Design review of a nanobody against a Parcubacteria Nudix hydrolase domain-containing protein

The surface covered by this nanobody was a patch of strand leucines and aromatic residues, bordered by charged side chains, on a Nudix hydrolase domain-containing protein from the Parcubacteria group. All structures and outcomes here were computed, and none was checked by experiment.

Target sequence: MVERKNCKRIVVIAAITPEKEIILEKIFRVPFKDYIIELPAGLMDIEGESEESAAKRELLEETGYAIDEMLFLDAGPFNTGLLKDELAIYLGLNARKIKEPELESSEDLTVIKVPLKNLLNFLATSRLKHDIKIPAVLAHLAARGLFI

Starting nanobody: QVQLVESGGGLVQAGGSLRLSCAVSGRILRILQMGWFRQAPGKEREFVATIWWSDGSTLYADSVKGRFTISRDTAKNMVFLQMNSLKIEDTALYYCAVAAVERSDDGSRRVLYPYWGQGTQVTVSS

This is the structural model for those sequences.
Amino acid sequence: MVERKNCKRIVVIAAITPEKEIILEKIFRVPFKDYIIELPAGLMDIEGESEESAAKRELLEETGYAIDEMLFLDAGPFNTGLLKDELAIYLGLNARKIKEPELESSEDLTVIKVPLKNLLNFLATSRLKHDIKIPAVLAHLAARGLFI
Amino acid sequence: QVQLVESGGGLVQAGGSLRLSCAVSGRILRILQMGWFRQAPGKEREFVATIWWSDGSTLYADSVKGRFTISRDTAKNMVFLQMNSLKIEDTALYYCAVAAVERSDDGSRRVLYPYWGQGTQVTVSS
Repeated sequence: MVERKNCKRIVVIAAITPEKEIILEKIFRVPFKDYIIELPAGLMDIEGESEESAAKRELLEETGYAIDEMLFLDAGPFNTGLLKDELAIYLGLNARKIKEPELESSEDLTVIKVPLKNLLNFLATSRLKHDIKIPAVLAHLAARGLFI
Repeated sequence: QVQLVESGGGLVQAGGSLRLSCAVSGRILRILQMGWFRQAPGKEREFVATIWWSDGSTLYADSVKGRFTISRDTAKNMVFLQMNSLKIEDTALYYCAVAAVERSDDGSRRVLYPYWGQGTQVTVSS
């Protein structure tokens, strides 16, 4: 059984700009020897911090974007064969860039903005692999009455 | 109890106009987005138009662009669909929908929850 010190949950953020663009990351992943398209995410590693606060902090650190409001979309396990850890996916509204990202020197990460209406086509035509949570966000938005 | 009530449907000649209205009643924490969908017999429900509640920005299906206009009255919690230059293929049951911000059952989170109206029939004849 694998357990993480002081952290049982990961927060994942689908941040949307006022122009209805989703904030994605193109990040180099050593195991894949290539860039992967991902959603901003982070560990809940600060004692007493809410999921919403952790999501806002991680988004700001990784992308430089701030958001006004977090709405819960879904939560659950993501690697049930190996990990007890769960993740929560949030929708972040009115994302605006307010600073440069705070990246480690070893990180190779570029922020990408994609209009929601173009997202499926962007993922389908990109040569890069993408985290499958990205299309899952679209399903959750549609189920909750948001048009994509 | 949240209710969406559509009105304004009916029979109209091709080239004519109709204006649909939808009112939201009951307790909603906040409206995020409202929209119109339609379903013709034997077809899947399709998107028509939507409006974001806070800034009034809109999006339209390609089949209705230039002919249909969505608008809102935030004071009355109403959304409208002005349908001009109607075509026979616009014949459908038109549904109003809202994406609402609500609290989760245990109150710990804010969530999106969809509400749908029962629909209003629009019939376009030649």

Numbering runs sequentially along each chain, without an antibody scheme. Swapped residues are always the binder's, and the partners they touch are the target's. Each design was built on the best so far, called the template.

The first design changed CDR3, with lysine in place of Arg109, leucine in place of Arg110, isoleucine in place of Leu112 and alanine in place of Tyr113. Arg109 had engaged the target's Glu51, Phe72 and Tyr90 but lay near Arg9, and Arg110 had paired with Glu52. Leu112 had rested on Leu71, Arg144 and Leu146, while Tyr113 grazed Arg144. After these swaps, the binder showed a predicted gain in affinity and became the template. Leu110 lay against Glu69 and Leu71 and kept a backbone hydrogen bond to Phe72, while Lys109 touched only Phe72. Less charge repulsion and more nonpolar contact may have outweighed the lost salt bridges.

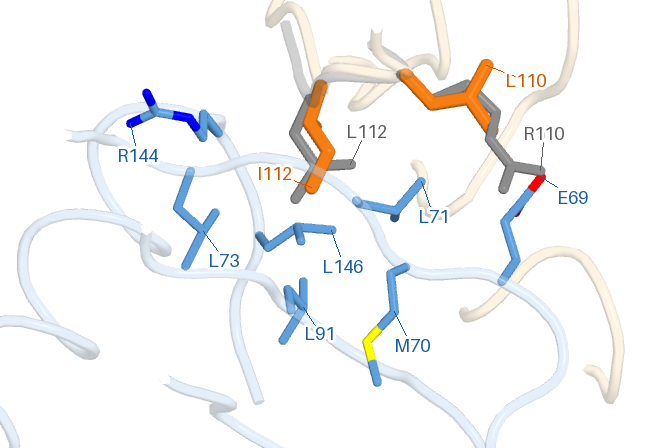
Isoleucine in place of Leu112 and leucine in place of Arg110 near target Glu69, Leu71 and Arg144, with old side chains gray, new ones orange and target residues blue. These views use one predicted model apiece and draw its polar contacts as dashes; only those that persist from model to model count as bonds in the text.

Next came lysine in place of Arg30, valine in place of Gln33, threonine in place of Val111 and tryptophan in place of Pro114. Arg30 had paired with Glu69, Gln33 had hydrogen-bonded to the Phe147 backbone, Val111 had touched Phe72, and Pro114 had touched Arg144. These swaps were predicted to hinder binding greatly. The nanobody adopted a different pose, with Trp114 on the target's Leu120 and Ala124, suggesting that the original fit had been disrupted.

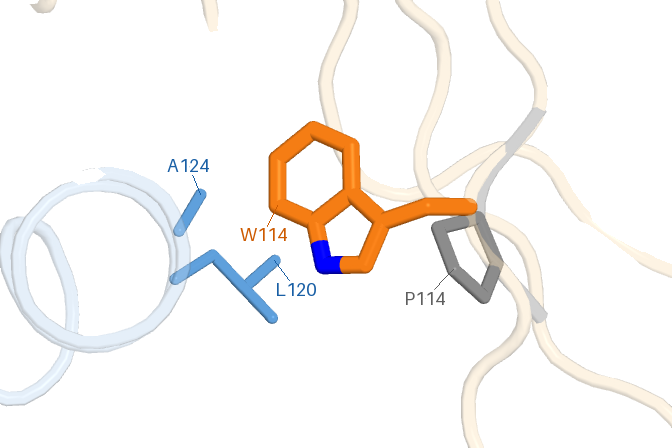
Tryptophan in place of Pro114 near target Leu120 and Ala124, with the old binder laid onto the new pose.

Another design put leucine in place of Trp52, tyrosine in place of Leu59, serine in place of Leu110 and aspartate in place of Val111. In CDR2, Trp52 had covered Lys20, Leu93, Leu146 and Ile148, and Leu59 had touched Ile148. The CDR3 pair had lain along Leu71 and Phe72. The modelled interface bound far worse, and no reliable pose emerged. Polar side chains against that hydrophobic strand were a plausible cause.

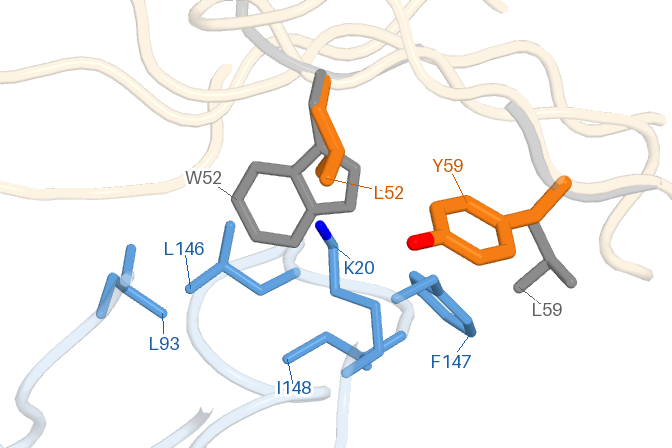
Leucine in place of Trp52 and tyrosine in place of Leu59, laid onto the earlier pose near target Lys20 and Ile148.

Leucine in place of Trp52 was then tried alone, removing the ring that spanned Lys20 and its hydrophobic neighbours. This variant was expected to bind about as strongly, and the template stayed. Leu52 only brushed the target, but the binder's Thr50 and Ser57 gained hydrogen bonds to the Phe147 backbone and Lys20, respectively, perhaps compensating.

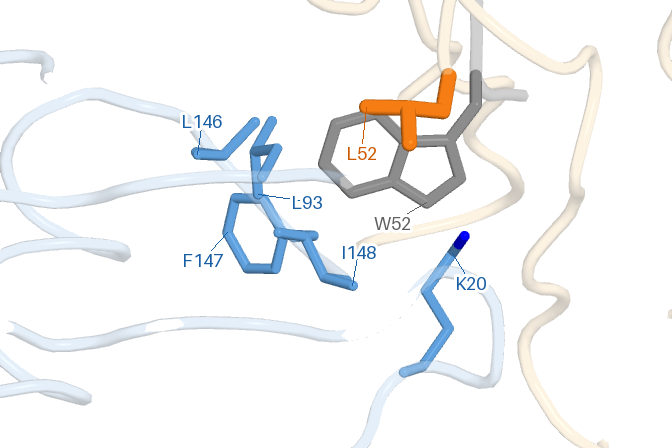
Leucine in place of Trp52 near target Lys20, Leu93 and Leu146.

The following design had tyrosine in place of Gln33, tryptophan in place of Ala99, methionine in place of Leu110 and glutamine in place of Pro114. Gln33 and Ala99 had sat against Leu146, Leu110 against Glu69 and Leu71, and Pro114 against Arg144. The binder showed a large loss in predicted affinity and could not be placed with confidence. Two new aromatics may have crowded the target's Leu146.

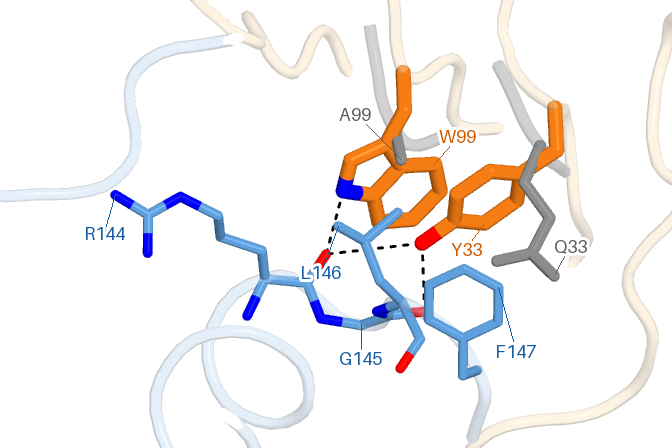
Tyrosine in place of Gln33 and tryptophan in place of Ala99 near target Gly145, Leu146 and Phe147.

Methionine in place of Gln33 was combined with tyrosine in place of both Val101 and Ile112. The glutamine had held the Phe147 backbone, and both CDR3 residues had touched Leu71. Together the swaps severely hindered predicted binding, leaving no dependable pose. Methionine cannot reproduce the amide's hydrogen bonding, and the tyrosines may have been too bulky.

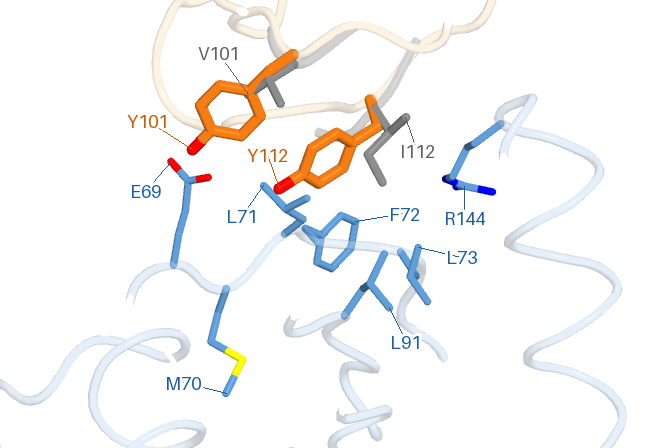
Tyrosine in place of Ile112 and Val101, laid onto the earlier pose near target Leu71 and Arg144.

Arginine in place of Lys109, arginine in place of Leu110 and leucine in place of Ile112 restored starting residues where the template touched Phe72, Leu71 and Arg144. The computed interface bound far worse, with no trustworthy pose. Only Ala113 distinguished this design from the start, so that alanine alone seemed unable to explain the earlier gain.

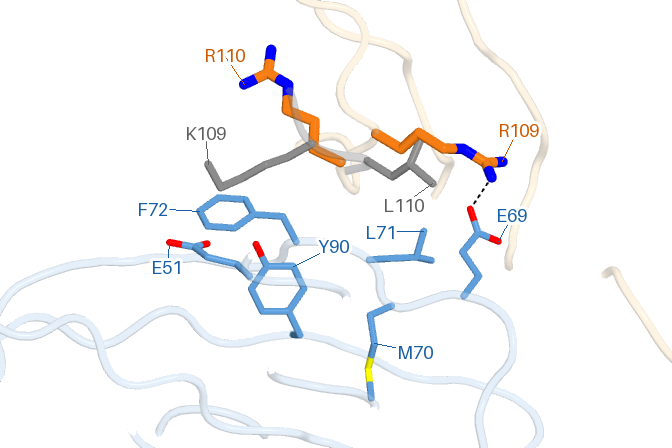
Arginine in place of Lys109 and Leu110 near target Glu51, Leu71 and Phe72.

The next design carried lysine in place of Arg30, tryptophan in place of Leu32 and valine in place of Ala99. Arg30 had paired with Glu69, Leu32 had met Leu93 and Leu146, and Ala99 had also touched Leu146. The variant was predicted to bind far less strongly, and its placement was uncertain. Added bulk around the target's Leu146 was again a possible cause.

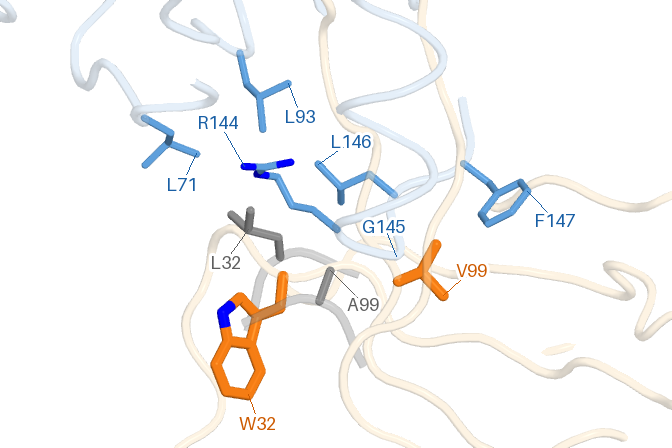
Tryptophan in place of Leu32 and valine in place of Ala99, laid onto the earlier pose near target Leu93 and Leu146.

Aspartate in place of Trp52 put a short acid where the ring had covered Lys20, Leu93, Leu146 and Ile148. Predicted affinity was about level with the template, which was retained. Asp52 formed a salt bridge with Lys20, apparently offsetting the lost hydrophobic contact.

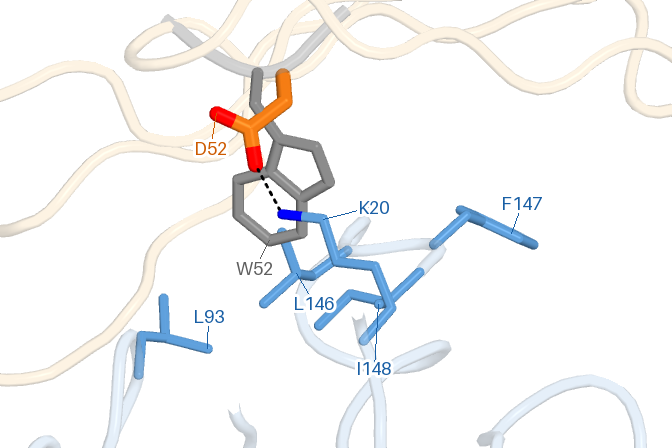
Aspartate in place of Trp52 near target Lys20, Leu146 and Ile148.

Then came lysine in place of Arg30, serine in place of Thr50, isoleucine in place of Leu59 and leucine in place of Ile112. Their respective partners had included Glu69, Phe147 (faintly), Ile148 and Leu71. The set was roughly neutral for modelled binding and was not kept. Lys30 preserved the salt bridge and Ile59 still met Ile148, although Leu112 lost Leu71. The similar chemistry probably preserved the overall fit.

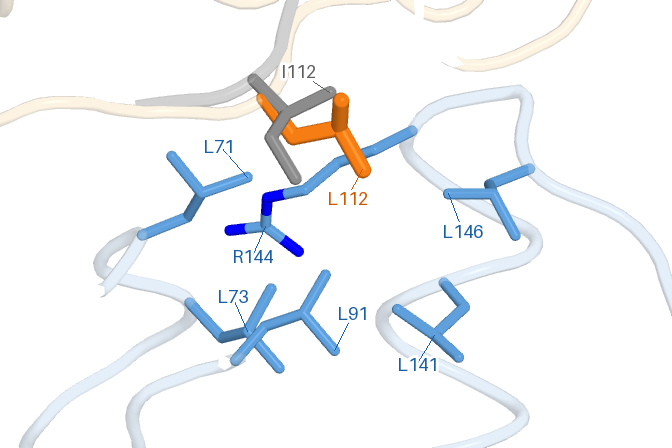
Leucine in place of Ile112 near target Leu71, Arg144 and Leu146.

Tryptophan in place of Asp55 altered a CDR2 residue that only grazed Lys20 in this template. The interface was predicted to bind worse. Trp55 reached the target's Asn94, but that contact may have been worth less than an acid near the lysine.

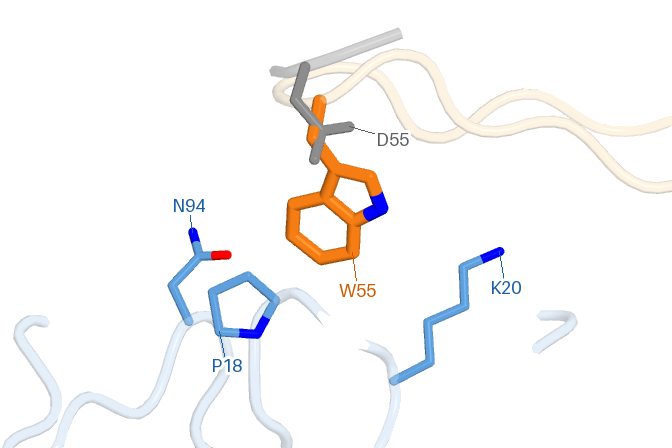
Tryptophan in place of Asp55 near target Pro18, Lys20 and Asn94.

A further design used tryptophan in place of Leu32, glycine in place of Ser57, histidine in place of Leu59 and isoleucine in place of Leu110. Leu32 had met Leu93 and Leu146, Ser57 had skimmed Lys20, Leu59 had touched Ile148, and Leu110 had lain on Glu69 and Leu71. This variant was expected to bind much less strongly. Trp32 traded Leu146 for Leu91, positions 57 and 59 made no lasting contact, and Ile110 lost Glu69. The binder's Trp52 also left Leu146, so poorer coverage of that leucine may have contributed.

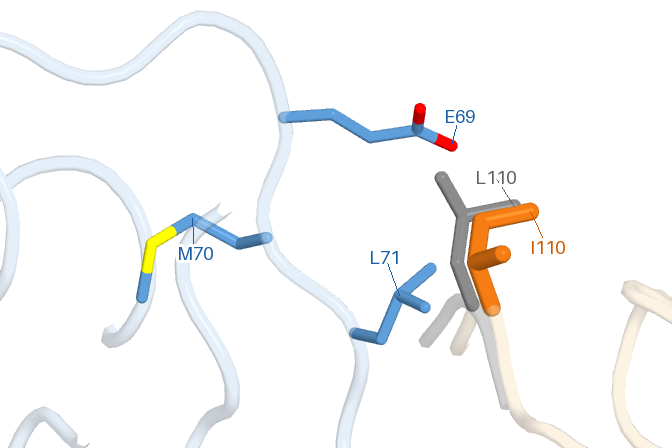
Isoleucine in place of Leu110 near target Glu69, Met70 and Leu71.

Asparagine in place of Thr50 and valine in place of Leu59 came with tryptophan in place of Ile112 and glutamate in place of Pro114. The CDR2 pair had sat by Phe147 and Ile148, and both CDR3 residues had touched Arg144. The binder showed a large loss in computed affinity. The pose shifted, with Trp112 spreading from Leu71 to Ile148 while the binder's Leu32 lost Leu93 and Leu146. The large ring may have made its contacts at CDR1's expense.

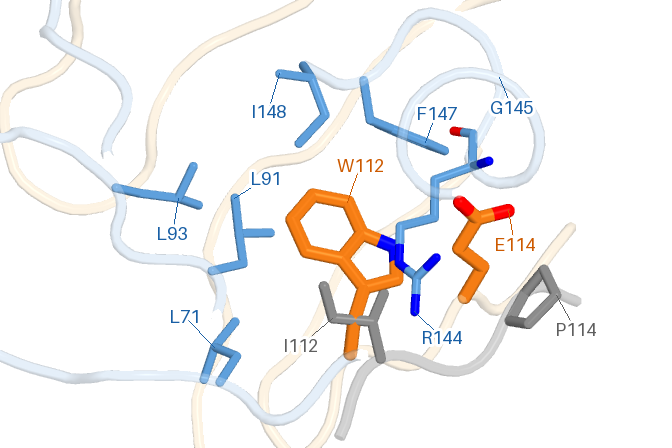
Tryptophan in place of Ile112 and glutamate in place of Pro114 near target Leu71, Arg144 and Phe147.

Asparagine in place of Arg30 removed the CDR1 charge paired with Glu69. The swap was about neutral for predicted binding and was not carried forward. Asn30 made no stable contact, suggesting that the salt bridge had contributed little.

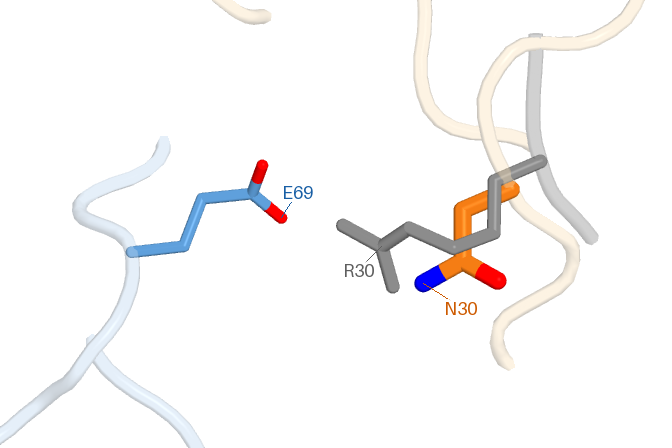
Asparagine in place of Arg30 near target Glu69.

Phenylalanine in place of Lys109 changed a side chain resting on Phe72. The modelled interface bound worse, even though the ring touched both Phe72 and Tyr90. The contacts alone did not explain this, but a positive charge near the target's Glu51 may have mattered.

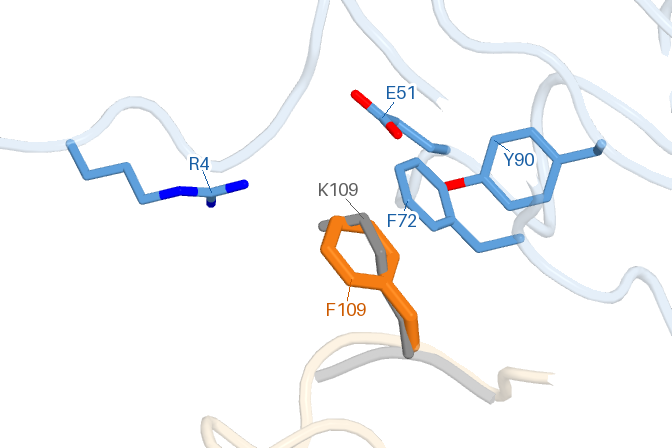
Phenylalanine in place of Lys109 near target Glu51, Phe72 and Tyr90.

Isoleucine in place of Leu32 moved the branch point of a side chain touching Leu93 and Leu146. The variant was predicted to bind more strongly and became the template. Ile32 kept both partners, the binder's Gln33 shifted its packing from Leu146 to Phe147, and Lys109 gained a salt bridge with Glu51. The new shape may have seated the loops better.

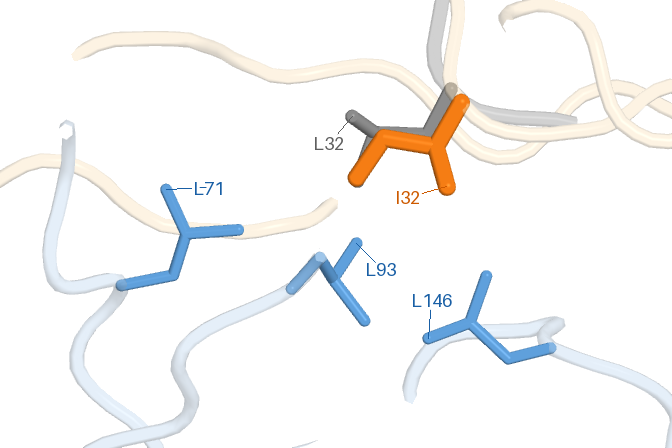
Isoleucine in place of Leu32 near target Leu71, Leu93 and Leu146.

Tyrosine in place of Ala99 put a ring where a methyl group had touched Leu146. After this swap, the binder showed a large loss in predicted affinity. Tyr99 hydrogen-bonded to the Arg144 backbone, but the binder's Ile32 lost Leu146 and Pro114 lost Arg144. The ring probably wedged its neighbours away from the target.

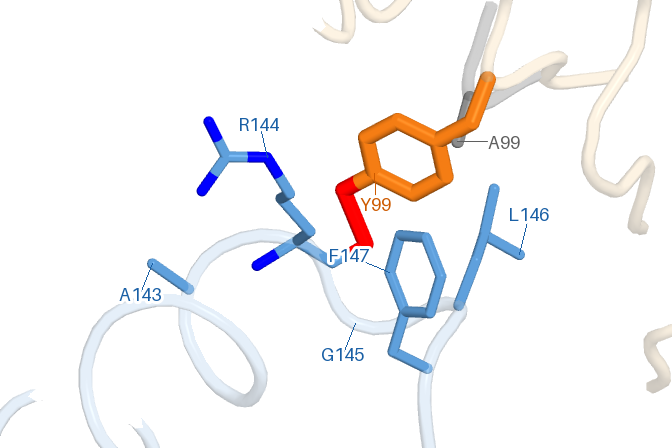
Tyrosine in place of Ala99 near target Arg144, Gly145 and Leu146.

Glutamate in place of Asp55 was joined by isoleucine in place of Leu59 and aspartate in place of Gly107. In this template Asp55 had paired with Lys20, Leu59 had grazed Ile148, and Gly107 had no consistent partner. The swaps helped predicted binding and were kept. Glu55 retained the salt bridge, Ile59 settled against Ile148, and the binder's Ala99 gained Gly145, while Asp107 remained unengaged. A better CDR2 fit was plausible, though no single swap could be credited.

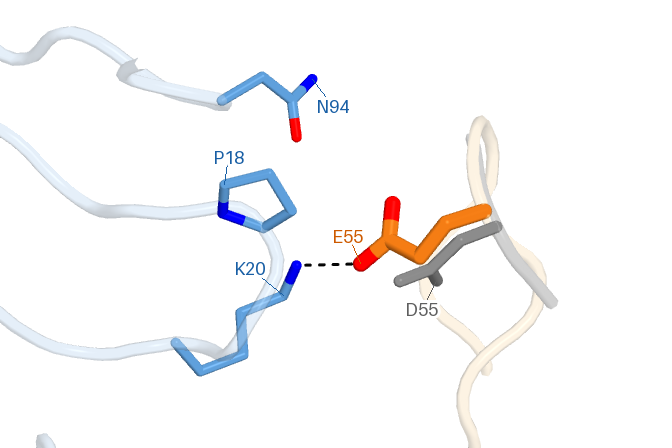
Glutamate in place of Asp55 near target Pro18, Lys20 and Asn94.

That design was the best overall, with a confidently modelled interface and far better predicted binding than the start. It carried Ile32, Glu55, Ile59, Asp107, Lys109, Leu110, Ile112 and Ala113.

Final nanobody: QVQLVESGGGLVQAGGSLRLSCAVSGRILRIIQMGWFRQAPGKEREFVATIWWSEGSTIYADSVKGRFTISRDTAKNMVFLQMNSLKIEDTALYYCAVAAVERSDDDSKLVIAPYWGQGTQVTVSS

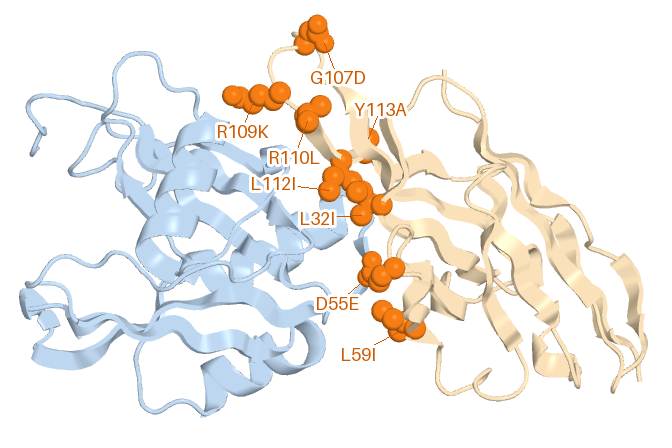
The final complex, with the target pale blue, the binder pale orange and side chains that differ from the start as orange spheres.

The predictions favored moderately sized aliphatic side chains on the target's hydrophobic patch: binder Ile32 against Leu93 and Leu146, and Val101, Leu110, Val111 and Ile112 along Leu71 and Phe72. Binder Ala99 and Pro114 fitted closely against target residues 144 to 146, while Gln33 and the backbone at 110 hydrogen-bonded to the target's main chain. At the edges, the favored design had a positive residue at 109 facing Glu51, an acid at 55 facing Lys20, and isoleucine at 59 against Ile148. Binder positions 30 and 52 tolerated the single swaps tried. The predictions argued against aromatics at 55, 109 and especially 99. Evidence from combined swaps also cautioned against large rings at 32 and 112 and polar residues at 110 and 111.